Substitutions in a minibinder against a Lactobacillaceae phage-associated protein

The binder covered a surface of the phage-associated protein made of loops, helices and a little strand, where aromatic and small residues lay among charged ones. The binder had 87 residues and met this surface mainly through helices 2 and 3. All structures and binding changes here were computed, not observed.

Target sequence: MISVSKLISWFIVVNAQKQLEQPQAEKLTQMKLMFLLYYVQGTHLALYNEKAFSNDILAWKYGPAVALVHYRFRGKRVITDNVTTRDEVNYREVNQNDQLLRLVFEVQETFGDKTAAALSRQTMRERPWQATTPSGVIDPQVMKDYFQKHIVEFDD

Starting binder sequence: MDEAIRRIQRFIEYAERSPSEEIFSDGVNLHMDLLAFQRSPTAGTAEYVLNMLREAYKIVTDESIRRDLEEAIRAFEELREALRRAE

Backbone model:
Amino acid sequence: MISVSKLISWFIVVNAQKQLEQPQAEKLTQMKLMFLLYYVQGTHLALYNEKAFSNDILAWKYGPAVALVHYRFRGKRVITDNVTTRDEVNYREVNQNDQLLRLVFEVQETFGDKTAAALSRQTMRERPWQATTPSGVIDPQVMKDYFQKHIVEFDD
Amino acid sequence: MDEAIRRIQRFIEYAERSPSEEIFSDGVNLHMDLLAFQRSPTAGTAEYVLNMLREAYKIVTDESIRRDLEEAIRAFEELREALRRAE
Repeated sequence: MISVSKLISWFIVVNAQKQLEQPQAEKLTQMKLMFLLYYVQGTHLALYNEKAFSNDILAWKYGPAVALVHYRFRGKRVITDNVTTRDEVNYREVNQNDQLLRLVFEVQETFGDKTAAALSRQTMRERPWQATTPSGVIDPQVMKDYFQKHIVEFDD
Repeated sequence: MDEAIRRIQRFIEYAERSPSEEIFSDGVNLHMDLLAFQRSPTAGTAEYVLNMLREAYKIVTDESIRRDLEEAIRAFEELREALRRAE
């Protein structure tokens, strides 16, 4: 298990670099970051039978949410404009963990180019969000089962 | 106060139907910031609502929605100041 703040930093750094390389690309928002973290958690549960991070995933109106992300980025449209030294340290730390790096990279490659609106619609059609009362905690076992059957393809 | 919230809700509904990814995302962020303000009304949480209202105002072109945003900004500036004095 890793602090969600380190995963947040990883996505911020990667997407800030992507913005520099592709200035016309859609900028990362707190909402999209929450969806990426949901896919990290579900994938980790499906592959390794444990959470990647301890925070709850909540069934908010627009899709799965991580409350800490909203708390950190309240009042900000764009969250990649102020990459800190701490974010860069955290990014490098994630990169030193081969298993974790492969997982976050696959999540970024698979879902990172989808729009926030597309991911909102996609996650709201998925059982983990559908099976949870509004604002309730999405059950990790429901996430694990769904991701094993529908999201993660096990390659040898 | 109630009128300011109704104006913000109109923008949120407009944003949910917008083909613009930026407006859609602004609506979601603003909605989340508004809910946080309503649960814990402070100068700080009012400021977060204000920041998102100002960001949305920069990109919305619909004149009726722009007027709603202008009025909501003015109302939340006054509210933030009142909350700051009370804190």

Each mutant was built on, and compared with, the best binder so far, called the template.

Mutant 1. F24R and S25F changed helix 2, where Phe24 rested against target Met31 and Ala117, and Ser25 grazed target Glu26, Thr29, Met31 and Ala116. The pair appeared to impair predicted binding severely. The binder could not be placed reliably. Charge on a nonpolar patch or bulk in a tight space may have been responsible.

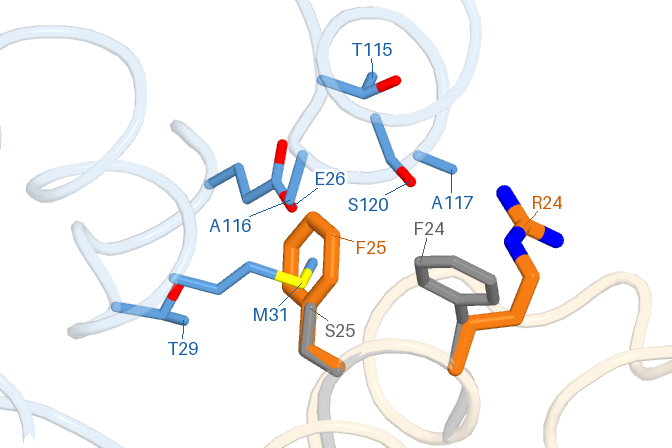
F24R and S25F laid onto the template's pose, with old side chains gray, new ones orange and target residues, including Met31, Ala116 and Ala117, blue. Throughout, dashed lines are the polar contacts of just the one model drawn; a bond that most other predictions lack is treated as absent in the text.

Mutant 2. E16H replaced a helix 1 glutamate that formed a salt bridge with target Lys61 and a hydrogen bond with target Tyr62. It was flagged for a predicted affinity loss. His16 only brushed Tyr62, so the missing polar bonds were the likely cost.

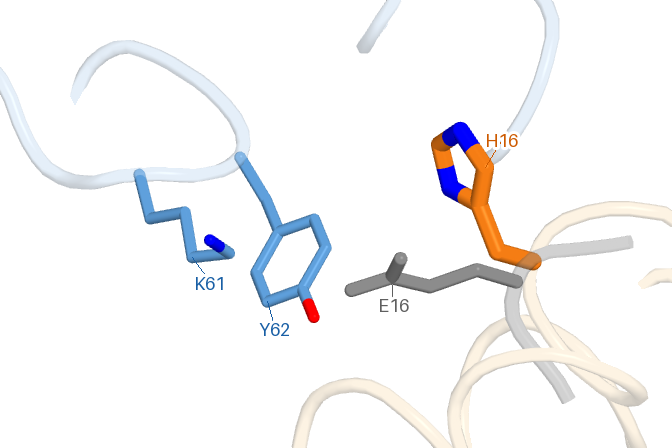
E16H beside target Lys61 and Tyr62.

Mutant 3. D33Y replaced a helix 2 aspartate that lay against target Arg74 and hydrogen-bonded to the target Gly75 backbone. The binder ended up binding far worse in the model. No dependable pose emerged; a large ring probably could not replace a short acid against this basic loop.

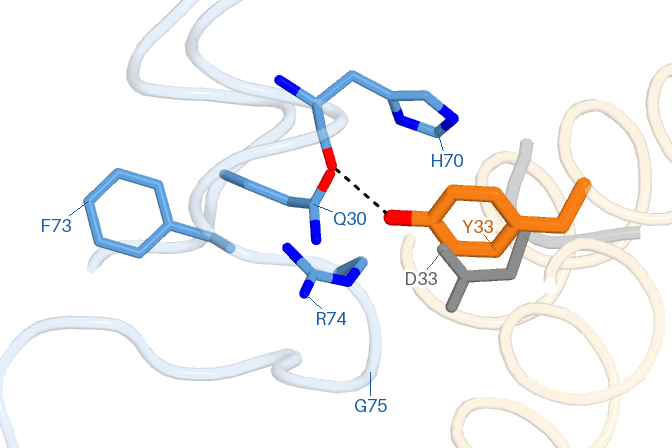
D33Y with target His70, Arg74 and Gly75.

Mutant 4. I12V shortened a helix 1 residue that skimmed target Tyr62. Its computed effect was to leave binding about as it was, and the template was retained. Val12 made the same marginal contact, suggesting that the lost methyl group mattered little.

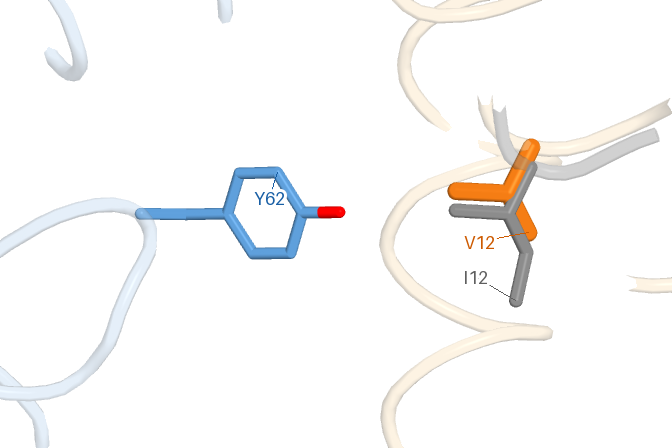
I12V near target Tyr62.

Mutant 5. D33N and N51Q altered two neighbors of target Gly75, on helices 2 and 3 respectively. Together they appeared to impair modelled binding greatly. Both new residues made only glancing contact, and binder Tyr48 lost its hydrogen bond to target Arg74. Neutralizing Asp33 plausibly loosened the hold on this loop, though N51Q may have contributed.

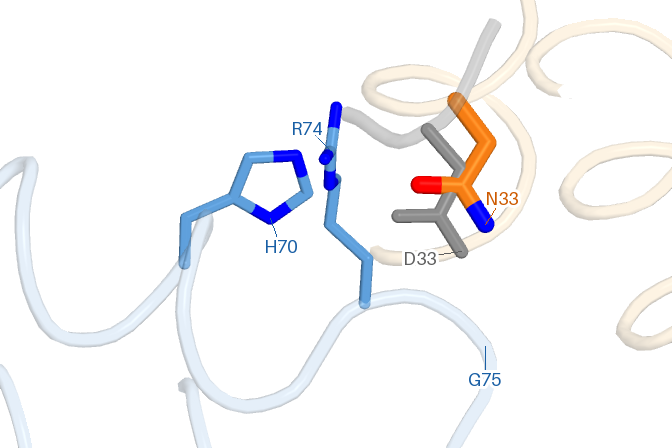
D33N with target His70, Arg74 and Gly75.

Mutant 6. H31A trimmed a helix 2 histidine that touched target Lys61 and hydrogen-bonded to target Tyr62. It was flagged for a predicted affinity gain and became the template. Ala31 scarcely reached Tyr62, but binder Asp33 gained a hydrogen bond to target His70. Removing the ring may have let the helix settle better.

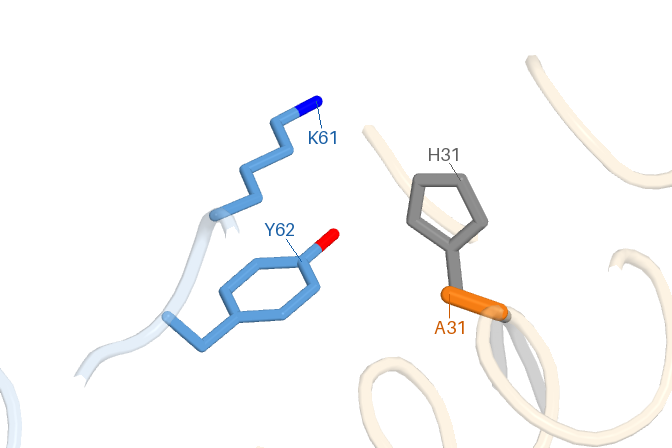
H31A beside target Lys61 and Tyr62.

Mutant 7. M52V replaced a helix 3 methionine lying along target Gly75, Lys76 and Arg77. The binder ended up with far worse predicted binding. Its placement became uncertain, perhaps because short, branched valine could not span the loop and is less suited to a helix.

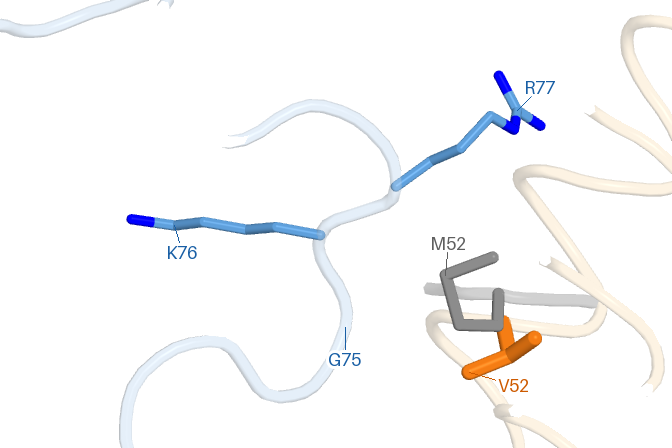
M52V with target Gly75, Lys76 and Arg77.

Mutant 8. D26E lengthened the helix 2 acid paired with target Arg77, while Y48E replaced a helix 3 tyrosine that hydrogen-bonded to target Arg74 and covered target Gly75. Their computed effect was to weaken binding sharply. No reliable complex resulted. Loss of the ring's packing seemed the likelier cause, but neither substitution was isolated.

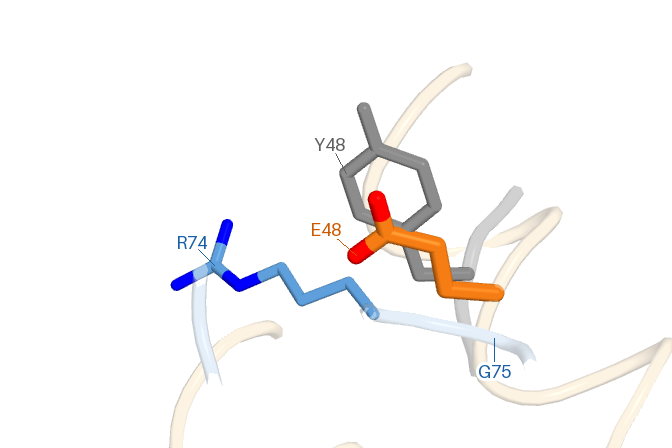
Y48E beside target Arg74 and Gly75.

Mutant 9. E16L replaced the helix 1 glutamate bonded to target Lys61 and Tyr62. It appeared to impair predicted binding severely. The model found no convincing pose. Leucine can form neither polar bond, which, taken with E16H, suggested a need for the carboxylate.

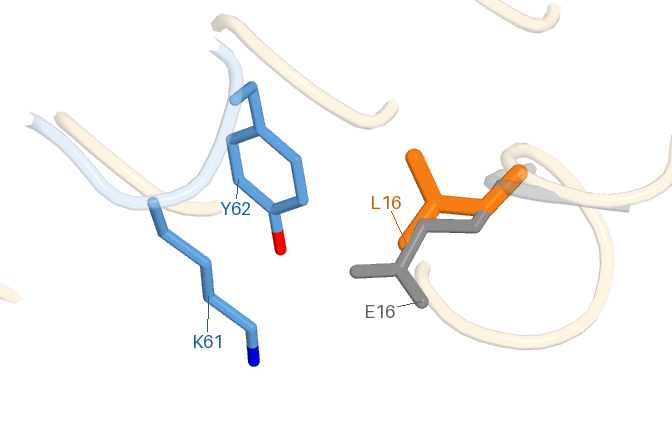
E16L with target Lys61 and Tyr62.

Mutant 10. M32F changed a helix 2 methionine nestled among target Gln30, Met34, Trp60 and His70, and Y48E again replaced the tyrosine over target Arg74 and Gly75. The binder ended up binding far worse in the prediction. Its position was unresolved. Y48E was shared with mutant 8 and so was suspect, leaving phenylalanine's own effect unknown.

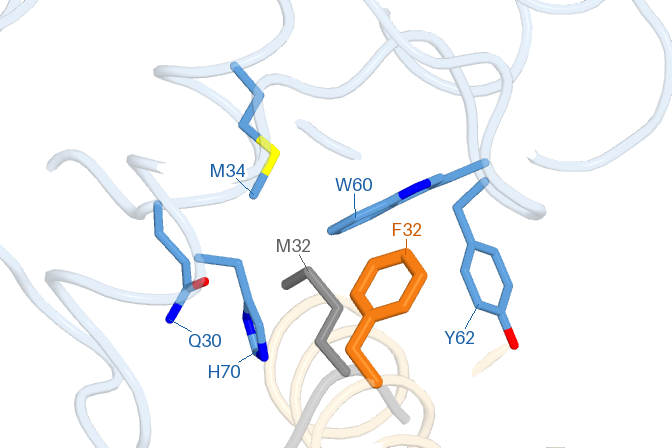
M32F among target Gln30, Met34, Trp60, Tyr62 and His70.

Mutant 11. F24L changed the helix 2 ring against target Met31 and Ala117, and E55F replaced a helix 3 glutamate salt-bridged to target Arg77. Their modelled effect was to weaken binding greatly. With no trustworthy pose, reduced packing and a lost charge pair both remained possible causes.

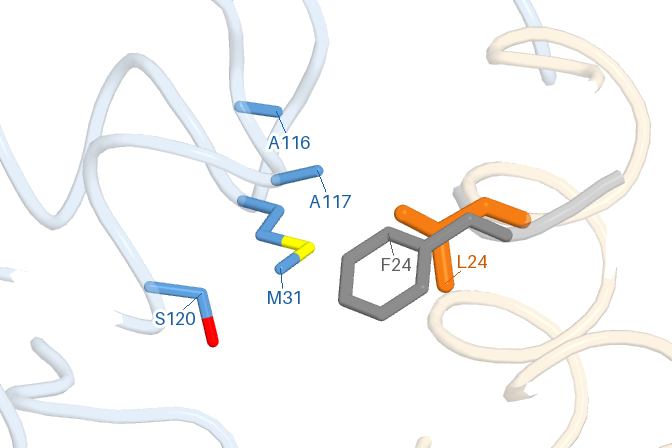
F24L with target Met31, Ala116, Ala117 and Ser120.

Mutant 12. I5V altered a helix 1 residue without persistent target contact, and M32Y replaced the methionine among target Gln30, Met34, Trp60 and His70. The pair was flagged for a predicted affinity gain, and both entered the template. Val5 stayed off the interface, while Tyr32 pressed against target Trp60, Tyr62 and His70 and hydrogen-bonded to the Tyr62 backbone. Aromatic packing with a polar anchor probably explained the gain, although M32Y was not tested alone.

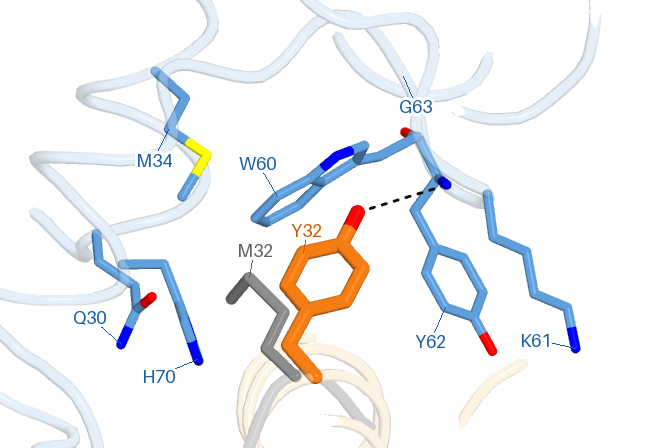
M32Y among target Trp60, Tyr62, Gly63 and His70.

Mutant 13. F24L was made alone, with Phe24 now touching target Met31, Ala117 and Ser120. It appeared to impair computed binding. Of those contacts Leu24 kept only Ala117, and binder Tyr32 lost its bond to the target backbone. Leucine seemingly covered too little of the patch, despite new contacts elsewhere.

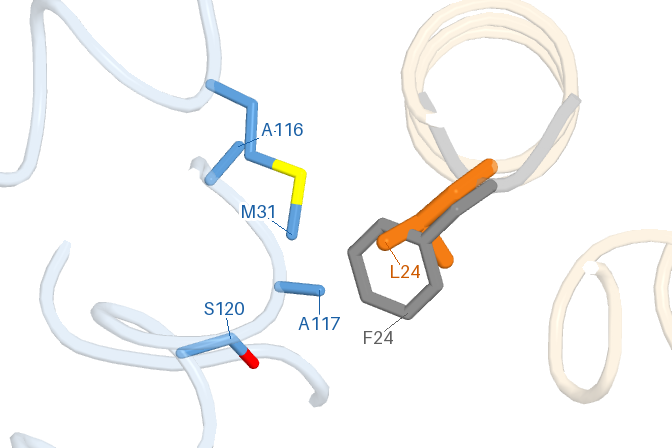
F24L beside target Met31, Ala116, Ala117 and Ser120.

Mutant 14. D26N and V28M changed helix 2, where Asp26 was salt-bridged to target Arg77 and Val28 sat against target Met31 and Tyr62. They were flagged for a predicted affinity gain and joined the template. Asn26 hardly touched Arg77, but binder Glu22 took over the salt bridge, while binder Glu55 lost contact. Met28 kept valine's partners and may have filled the space between them better. Neither substitution could be credited separately.

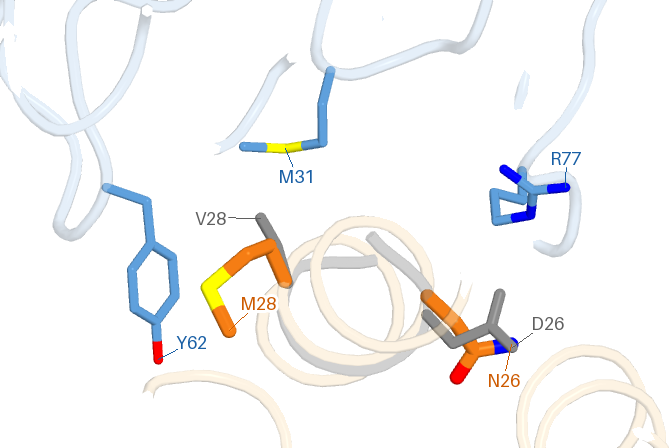
D26N and V28M with target Met31, Tyr62 and Arg77.

Mutant 15. E16R replaced the glutamate still hydrogen-bonded to target Tyr62, and F24M replaced the ring now against target Ala116, Ala117 and Ser120. The binder ended up binding worse in the model. Arg16 made no lasting contact, Met24 kept only Ala117, and binder Asn29 lost its bond to target Gln30. Either substitution could have been costly, given earlier results at both positions.

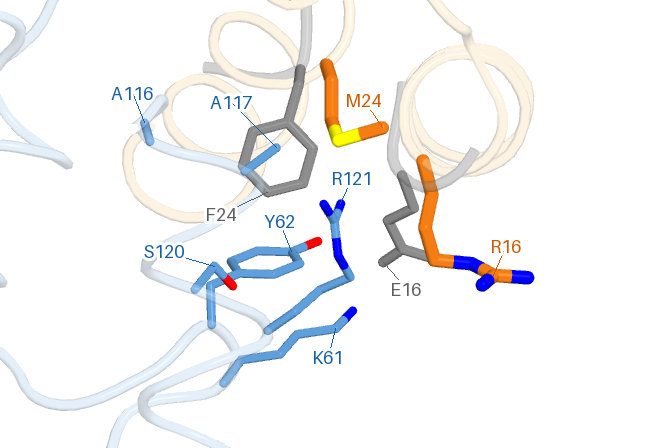
E16R and F24M with target Lys61, Tyr62, Ala116, Ala117 and Ser120.

Mutant 16. E21H replaced a helix 2 glutamate that touched target Glu26 and Thr115 and hydrogen-bonded to the target backbone at Ala116 and Ala117. E55K reversed a helix 3 charge that no longer had a stable partner. Their predicted effect was to weaken binding sharply. His21 kept only Thr115, and Lys55 grazed target Gly75. The lost backbone bonds may have outweighed any relief of repulsion from Glu26, and lysine may have suited the basic loop poorly.

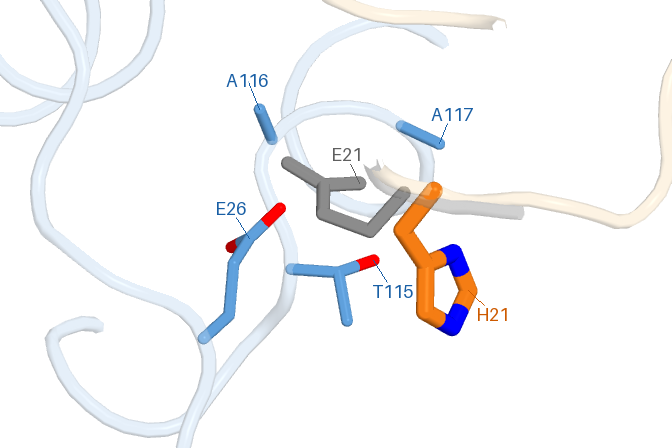
E21H with target Glu26, Thr115, Ala116 and Ala117.

The best design was mutant 14, which carried I5V, D26N, V28M, H31A and M32Y. It had a confidently modelled interface and was predicted to bind far better than the starting binder.

Final binder sequence: MDEAVRRIQRFIEYAERSPSEEIFSNGMNLAYDLLAFQRSPTAGTAEYVLNMLREAYKIVTDESIRRDLEEAIRAFEELREALRRAE

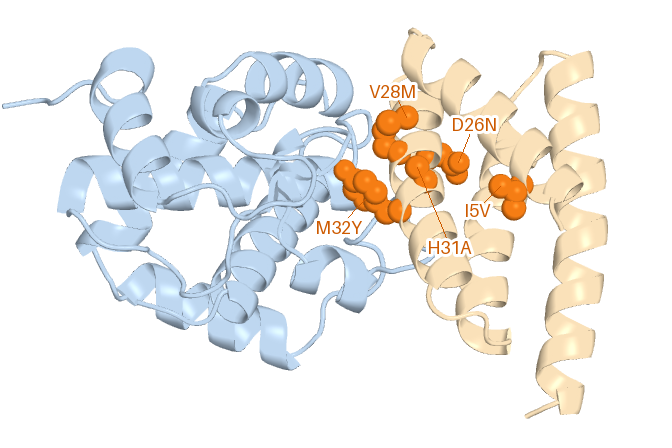
The final complex, with the target pale blue, the binder pale orange and side chains that differ from the start as orange spheres.

The predictions favored an interface centered on binder helix 2. There they favored phenylalanine at 24 over target Ala116, Ala117 and Ser120, and a small residue at 31. In paired substitutions, they favored tyrosine at 32 among target Trp60, Tyr62 and His70, and methionine at 28 alongside asparagine at 26. Binder acids supplied polar anchors: Glu16 to target Tyr62, Glu21 to the target backbone at Ala116 and Ala117, Glu22 to target Arg77, and Asp33 to target His70 and Gly75. On helix 3, Tyr48 and Met52 provided a ring and a long nonpolar chain to cover the target loop from Arg74 to Arg77.

The predictions argued against replacing binder Glu16, shrinking Phe24 or Met52, or putting a bulky ring at 33. With less certainty, because the evidence came from pairs, they also argued against removing the charge at 21 or 33 or the ring at 48.